Designing a minibinder against a bacterial ASCH domain-containing protein

The target is a bacterial ASCH domain-containing protein with this sequence: MKALSIKQPWATLIANGIKTLEVRSWKVNYRGPLVIVSSKQPNRIALEEHGLENAPNGVTIALVDLFNVREGRRQDKKAALVDPTGKYVWEMRMIQKLPAVPVKGRLGFYDLPVGVARKCGLTSGA

The starting binder, a 70-residue minibinder: QLLSDAEALDAYEQLKEEHPAYVEAGQEFFREASARGGEDITLASMRAYLRRRGASDSVANVLFQVLDDQ

Predicted starting complex, target first:
């Protein structure tokens, strides 16, 4: 099961359906299920701006379907909540919210530890 | 283990001055890994990449933390 770490509040905004585009300067060819994990360090300014000061850090947040990655455009700002011009947008569709399970010290695009996936109820093919 | 975001940015600015080749290598890692499909864009892979170029794991941590573009 693939995972991506995202700073709060963006991880919670994805889980709530408000943010449907993640923005990165780098891309992946992978498409399919992706676990969103909140980073240990949040974007504190954005937390206050979105009223999400209590959003959990360092934990599993949501399972999404990553169905496309493409170059960002200025009109993507509403869905991304930032102007992604010159970067990539990762198009995501919510599957389900996950219980908050701690994930140690992981950055980037990685395999979710099997024990964490099990605690989230993310076993094969159910 | 990892620095705060403010500490990482300070360390990154110092690397740009004193070791610009390491900064360039970190940028190359993200570009090359993306071109290969992005399956290995991890902190562990960045550390391995930079070790081959003589850089410490602490340098790799800083570069990944800043260049991950979260």
């Amino acid at each position: 099961m693939k995972a991506l770490s995202i700073k709060q509040p963006w991880a919670t905004l994805i889980a709530n359906g408000i943010k449907t585009l993640e923005v990165r300067s780098w891309k992946v060819n992978y498409r399919g299920p992706l676990v969103i994990v909140s980073s240990k360090q949040p974007n504190r300014i954005a937390l206050e701006e979105h009223g999400l000061e209590n959003a959990p850090n360092g934990v599993t947040i949501a399972l999404v379907d990553l169905f496309n990655v493409r170059e960002g455009r200025r009109q993507d700002k509403k869905a991304a909540l930032v102007d992604p011009t010159g970067k990539y947008v990762w198009e995501m569709r919510m599957i389900q919210k996950l219980p908050a399970v701690p994930v140690k010290g992981r950055l980037g695009f990685y395999d979710l530890p099997v024990g964490v996936a099990r605690k989230c109820g993310l076993t094969s093919g159910a | 283990q990892l620095l705060s975001d403010a500490e990482a940015l300070d360390a990154y600015e110092q690397l740009k001055e004193e070791h610009p080749a390491y900064v360039e290598a970190g940028q190359e890692f993200f570009r090359e890994a993306s071109a290969r499909g992005g399956e290995d864009i991890t902190l562990a892979s960045m550390r391995a990449y930079l070790r081959r170029r003589g850089a410490s794991d602490s340098v790799a941590n800083v570069l990944f933390q800043v260049l991950d573009d979260q």

All structures and binding outcomes here are predicted by computation rather than measured.

The first mutant makes two replacements in the binder's loops, I to R at position 41 and D to N at position 69. I41 rests against target W26 and pairs its backbone with target F109, while D69 hydrogen bonds to the backbone of target S25 and forms a salt bridge with target K87. The modelled interface deteriorates sharply, and no reliable binding mode emerges. A charge beside the tryptophan and the loss of the salt bridge are both plausible causes.

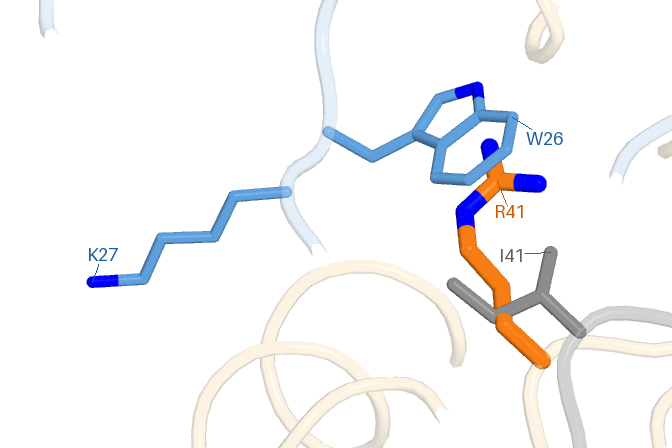
Position 41 (I to R) with target W26 and K27; close-ups show old side chains in gray, new ones in orange and target residues in blue. These views use one predicted model apiece and draw its polar contacts as dashes; the text goes by what most predictions agree on, which may be fewer bonds.

The next mutant combines F to N at position 64 with D to E at position 69. F64, in the fourth helix, lies against target L107 and G108, and D69 holds target S25 and K87. This pair underperforms in silico by a wide margin. The binder cannot be placed with confidence. Asparagine probably makes a poor partner for leucine, and glutamate, though still acidic, may be too long for its site.

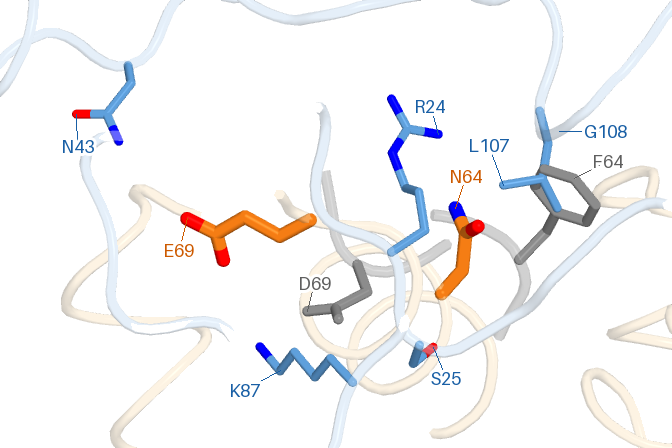
Positions 64 (F to N) and 69 (D to E) with target R24, S25, K87, L107 and G108.

Another mutant has G to P at position 37 and L to Y at position 43. G37 sits in a loop and makes a backbone hydrogen bond with target N29, while L43, in the third helix, only grazes target L107. The modelled interaction gets much weaker, leaving no dependable pose. Proline lacks an amide hydrogen and restricts the backbone, which could spoil the pairing with N29, but the bulkier tyrosine may also contribute.

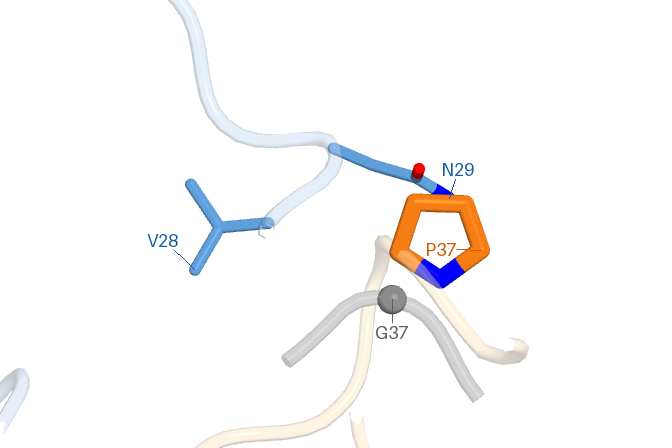
Position 37 (G to P), overlaid on the parent's pose, with target V28 and N29.

T to M at position 42 comes with D to Q at position 69. Loop residue T42 brushes target L107, F109 and Y110, and D69 engages target S25 and K87. The mutant is expected to reduce affinity. M42 stays just as peripheral, and Q69 keeps no lasting contact, although binder E39 now leans on target F109. The lost aspartate contacts seem the likelier cause.

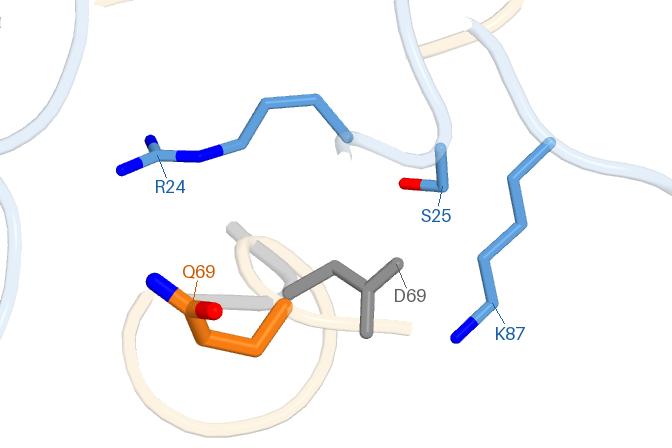
Position 69 (D to Q) with target R24, S25 and K87.

A single replacement, Q to M at position 70, changes the binder's last residue, which lies along target K7 and hydrogen bonds to target S39. The modelled interface deteriorates. M70 gives up these partners and merely skims target S25 and K87. Methionine is similar in length to glutamine, so the missing polar amide is probably what matters.

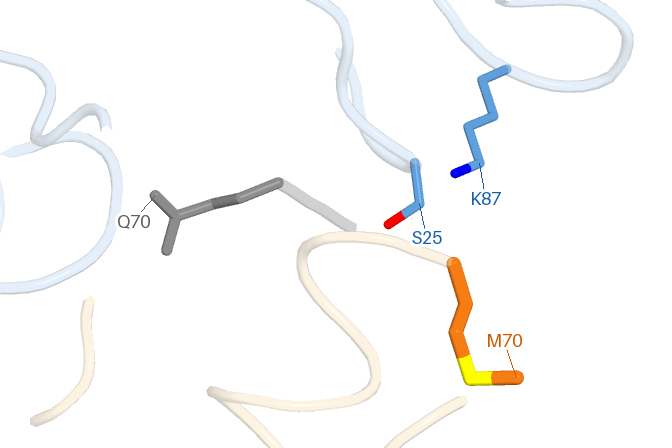
Position 70 (Q to M), with the parent overlaid on the new pose, beside target S25 and K87.

In the second helix, S to W at position 34 replaces a serine that touches target K27 and hydrogen bonds to its backbone. The mutant underperforms badly in silico. No convincing complex is predicted, perhaps because the large, rigid indole cannot fit so near the target's backbone.

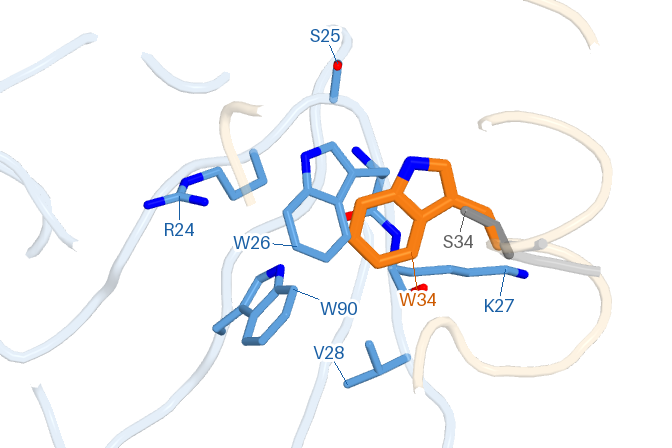
Position 34 (S to W), overlaid on the parent's pose, with target R24 through V28 and W90.

I to D at position 41 changes the loop residue that meets target W26 and the backbone of target F109. The modelled interaction gets weaker. D41 holds no stable contact, and the binder shifts. Its L2 gains target G105 and R106 and its F30 gains target S25, but the hydrogen bonds from binder L3, S34 and G37 disappear. Together with the earlier arginine, this suggests that the site beside W26 prefers a hydrophobic side chain to either charge.

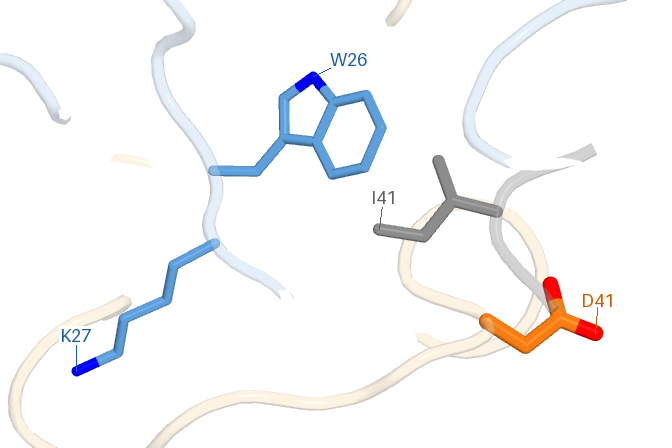
Position 41 (I to D) with target W26 and K27.

F to M at position 64 exchanges the ring that lies against target L107 and G108 for a flexible chain. The modelled interface improves, and this mutant becomes the parent sequence. M64 keeps the contact with L107, and binder D68 gains a hydrogen bond to the backbone of G108. Methionine probably supplies the hydrophobic surface that asparagine could not, while leaving D68 more room than phenylalanine does.

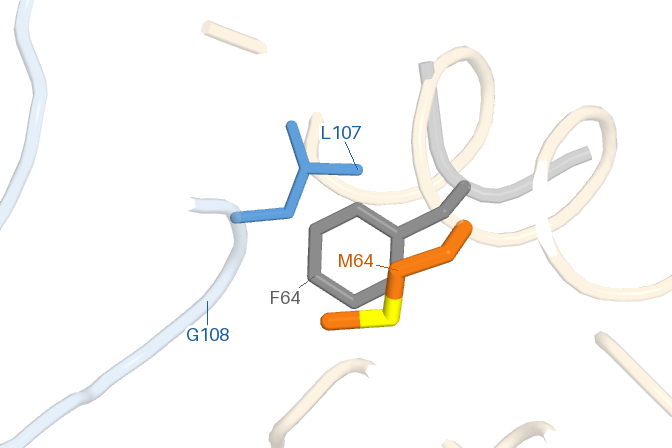
Position 64 (F to M) with target L107 and G108.

On this parent, D to N at position 69 is paired with Q to M at position 70. D69 here hydrogen bonds with target R24 and S25 and forms its salt bridge with target K87, while Q70 contacts target S5, K7 and S39. The pair is expected to reduce affinity greatly. N69 only brushes target K7, and M70 only brushes S25 and K87. The drop exceeds that for M70 alone on the earlier parent, hinting that the charge at position 69 matters even when shape is preserved.

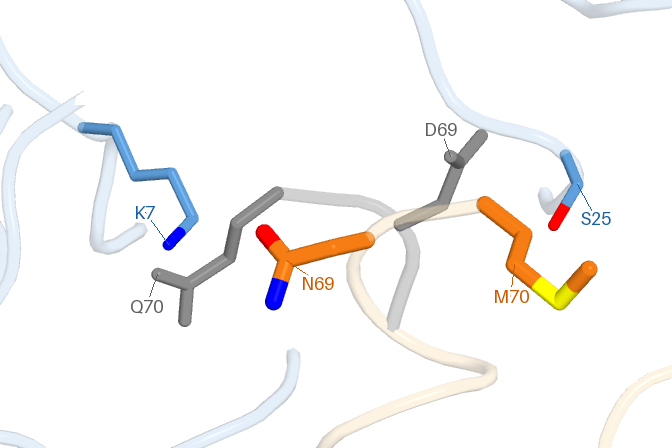
Positions 69 (D to N) and 70 (Q to M), with the parent overlaid on the new pose, beside target K7 and S25.

The following mutant carries A to E at position 21 and D to Q at position 69. A21, in the second helix, has no regular contact with the target, whereas D69 meets target R24, S25 and K87. It underperforms the parent sequence in silico. E21 also stays clear of the target, Q69 just grazes target K7, and binder Q70 loses target K7 and S39. The aspartate may therefore help to position its neighbour, though an indirect effect of E21 cannot be excluded.

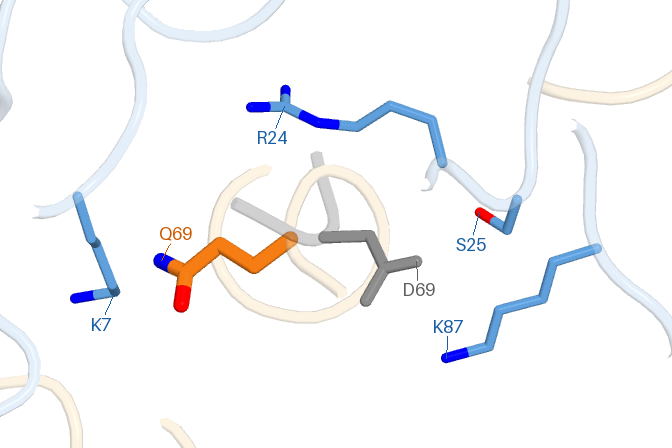
Position 69 (D to Q) with target K7, R24, S25 and K87.

Near the binder's N terminus, L to V at position 3 shortens a residue whose backbone hydrogen bonds to target Q41. The modelled interaction is essentially unchanged, and the parent sequence stays. V3 keeps the bond, as expected for a main-chain contact, while binder L2 slips off target L107 at no evident cost.

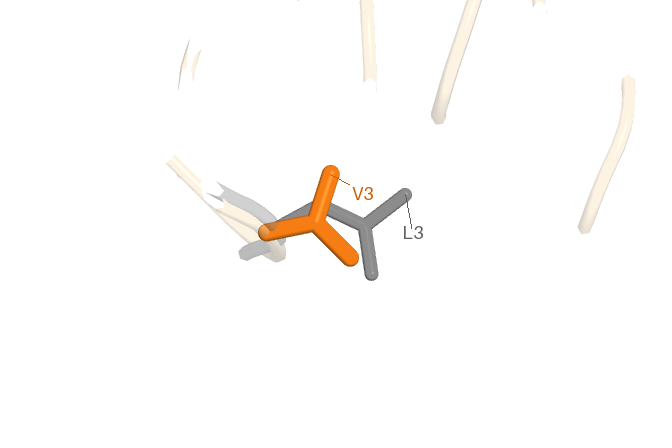
Position 3 (L to V), with no target residue near enough to be drawn.

Next door, S to W at position 4 enlarges a loop residue that hardly reaches target Q41. The mutant performs on a par with the parent sequence in silico and is not kept. W4 does settle against Q41, but covering a polar side chain with an aromatic ring apparently adds little.

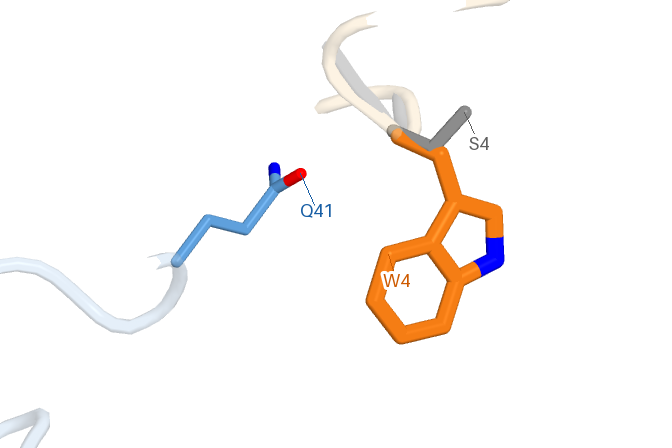
Position 4 (S to W) with target Q41.

Both ends of the binder change with L to V at position 2 and Q to L at position 70. L2 rests on target G105 and L107, and Q70 contacts target S5, K7 and S39. The modelled interface deteriorates severely. V2 loses touch with the target, and L70 pairs its backbone with target S25. Binder D69 abandons S25 and K87 for a salt bridge with target K7. As with methionine, a nonpolar residue at position 70 seems to misplace the tail, and valine may be too short for its own site.

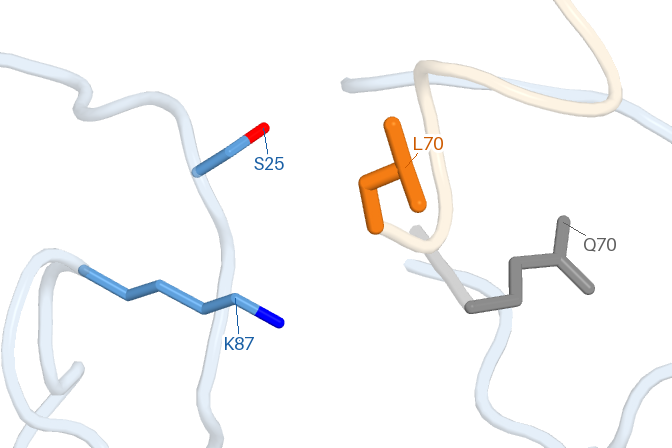
Position 70 (Q to L), with the parent overlaid on the new pose, beside target S25 and K87.

A further mutant joins L to F at position 2 with S to E at position 34. L2 lies on target G105 and L107, and in this parent S34 simply touches target K27. The combination is expected to enhance affinity and becomes the parent sequence. F2 keeps the same partners, while E34 lies against target W26 and K27 and restores the hydrogen bond to the K27 backbone. Phenylalanine may cover its patch more fully, and glutamate may fit where tryptophan could not because it is slender and flexible. Neither is tested alone, so the gain belongs to the pair.

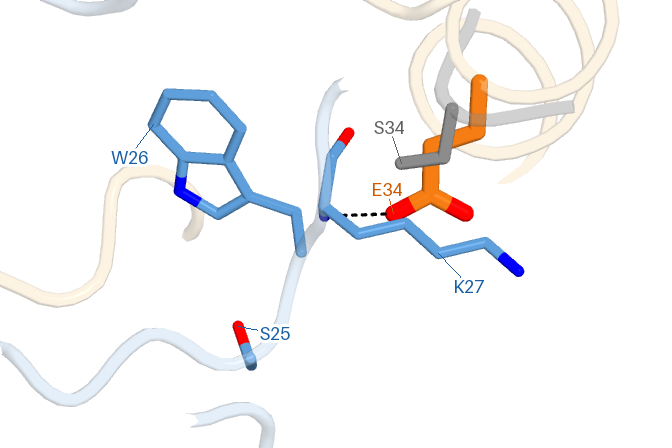
Position 34 (S to E) with target S25, W26 and K27.

D to S at position 5 and D to S at position 68 remove acids from the first and fourth helices. D5 forms a salt bridge with target K7 and contacts target Q41. D68 forms one with target R24 and hydrogen bonds to target W26 and G108. The modelled interaction gets weaker. S5 of the binder still hydrogen bonds to K7 and Q41, and S68 to R24 and W26 through its backbone, but both salt bridges are gone. Binder E34 also loses its bond to target K27, and binder D69 its bridge to target K87. Neutral hydrogen bonds apparently cannot stand in for charge pairing here.

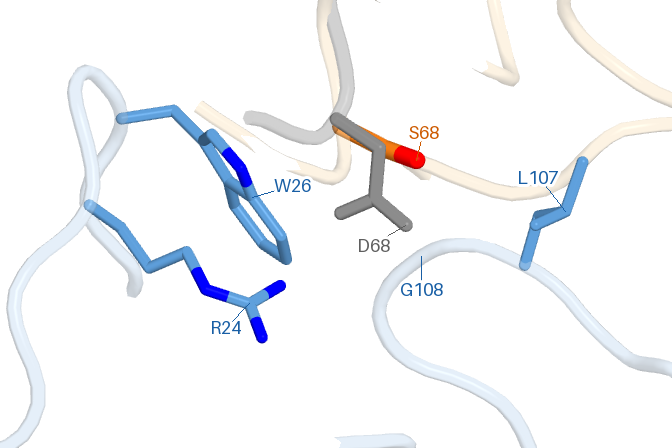
Position 68 (D to S) with target R24, W26, L107 and G108.

M to F at position 64 restores the original ring, alongside D to H at position 69. M64 lies against target L107, and D69 holds target S25 and K87. The mutant is expected to reduce affinity drastically, and it has no trustworthy pose. Since F64 allows a defined complex in the starting binder, histidine is the stronger suspect, being bulkier than aspartate and unable to form its salt bridge.

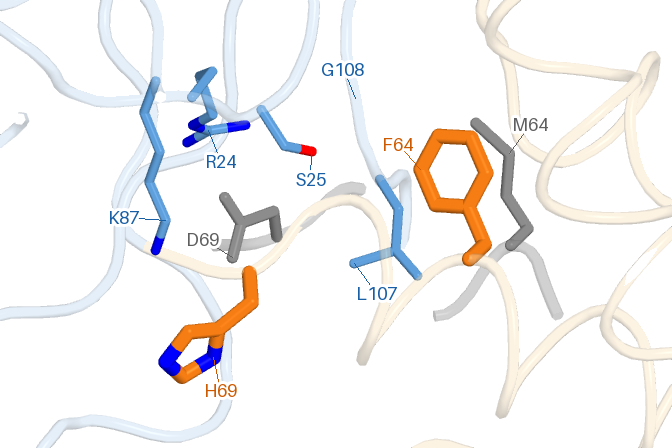
Positions 64 (M to F) and 69 (D to H) with target R24, S25, K87, L107 and G108.

The best design carries F to M at position 64, L to F at position 2 and S to E at position 34. It far outperforms the starting binder in silico, and its interface is predicted with confidence.

Its sequence: QFLSDAEALDAYEQLKEEHPAYVEAGQEFFREAEARGGEDITLASMRAYLRRRGASDSVANVLMQVLDDQ

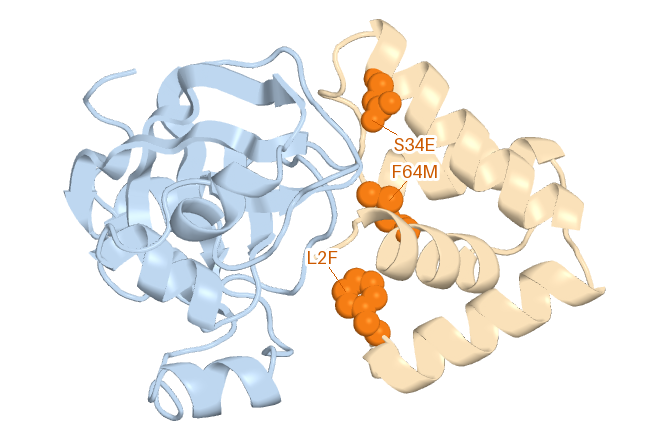
The final complex, with the target in pale blue, the binder in pale orange and side chains that differ from the start as orange spheres.

Against this target, the predictions favor hydrophobic side chains on two patches. Binder F30 and I41 cover target W26, while binder F2 and M64 cover target L107, with methionine preferred to phenylalanine at position 64. Glutamate suits position 34, beside target W26 and K27. Backbone hydrogen bonds join binder L3, G37 and I41 to target Q41, N29 and F109.

The predictions also favor acids opposite the target's basic residues: binder D5 at K7, D68 at R24, D69 at K87 and the untested E39 at K2. Every mutant that replaces D69 fares worse, though each carries a second replacement. The tail does best ending in a polar glutamine that reaches target S39. Positions 3 and 4 tolerate the changes tried. The models argue against a charge at position 41, tryptophan at 34, a nonpolar residue at 70 and, less certainly, proline at 37, valine at 2 or asparagine at 64.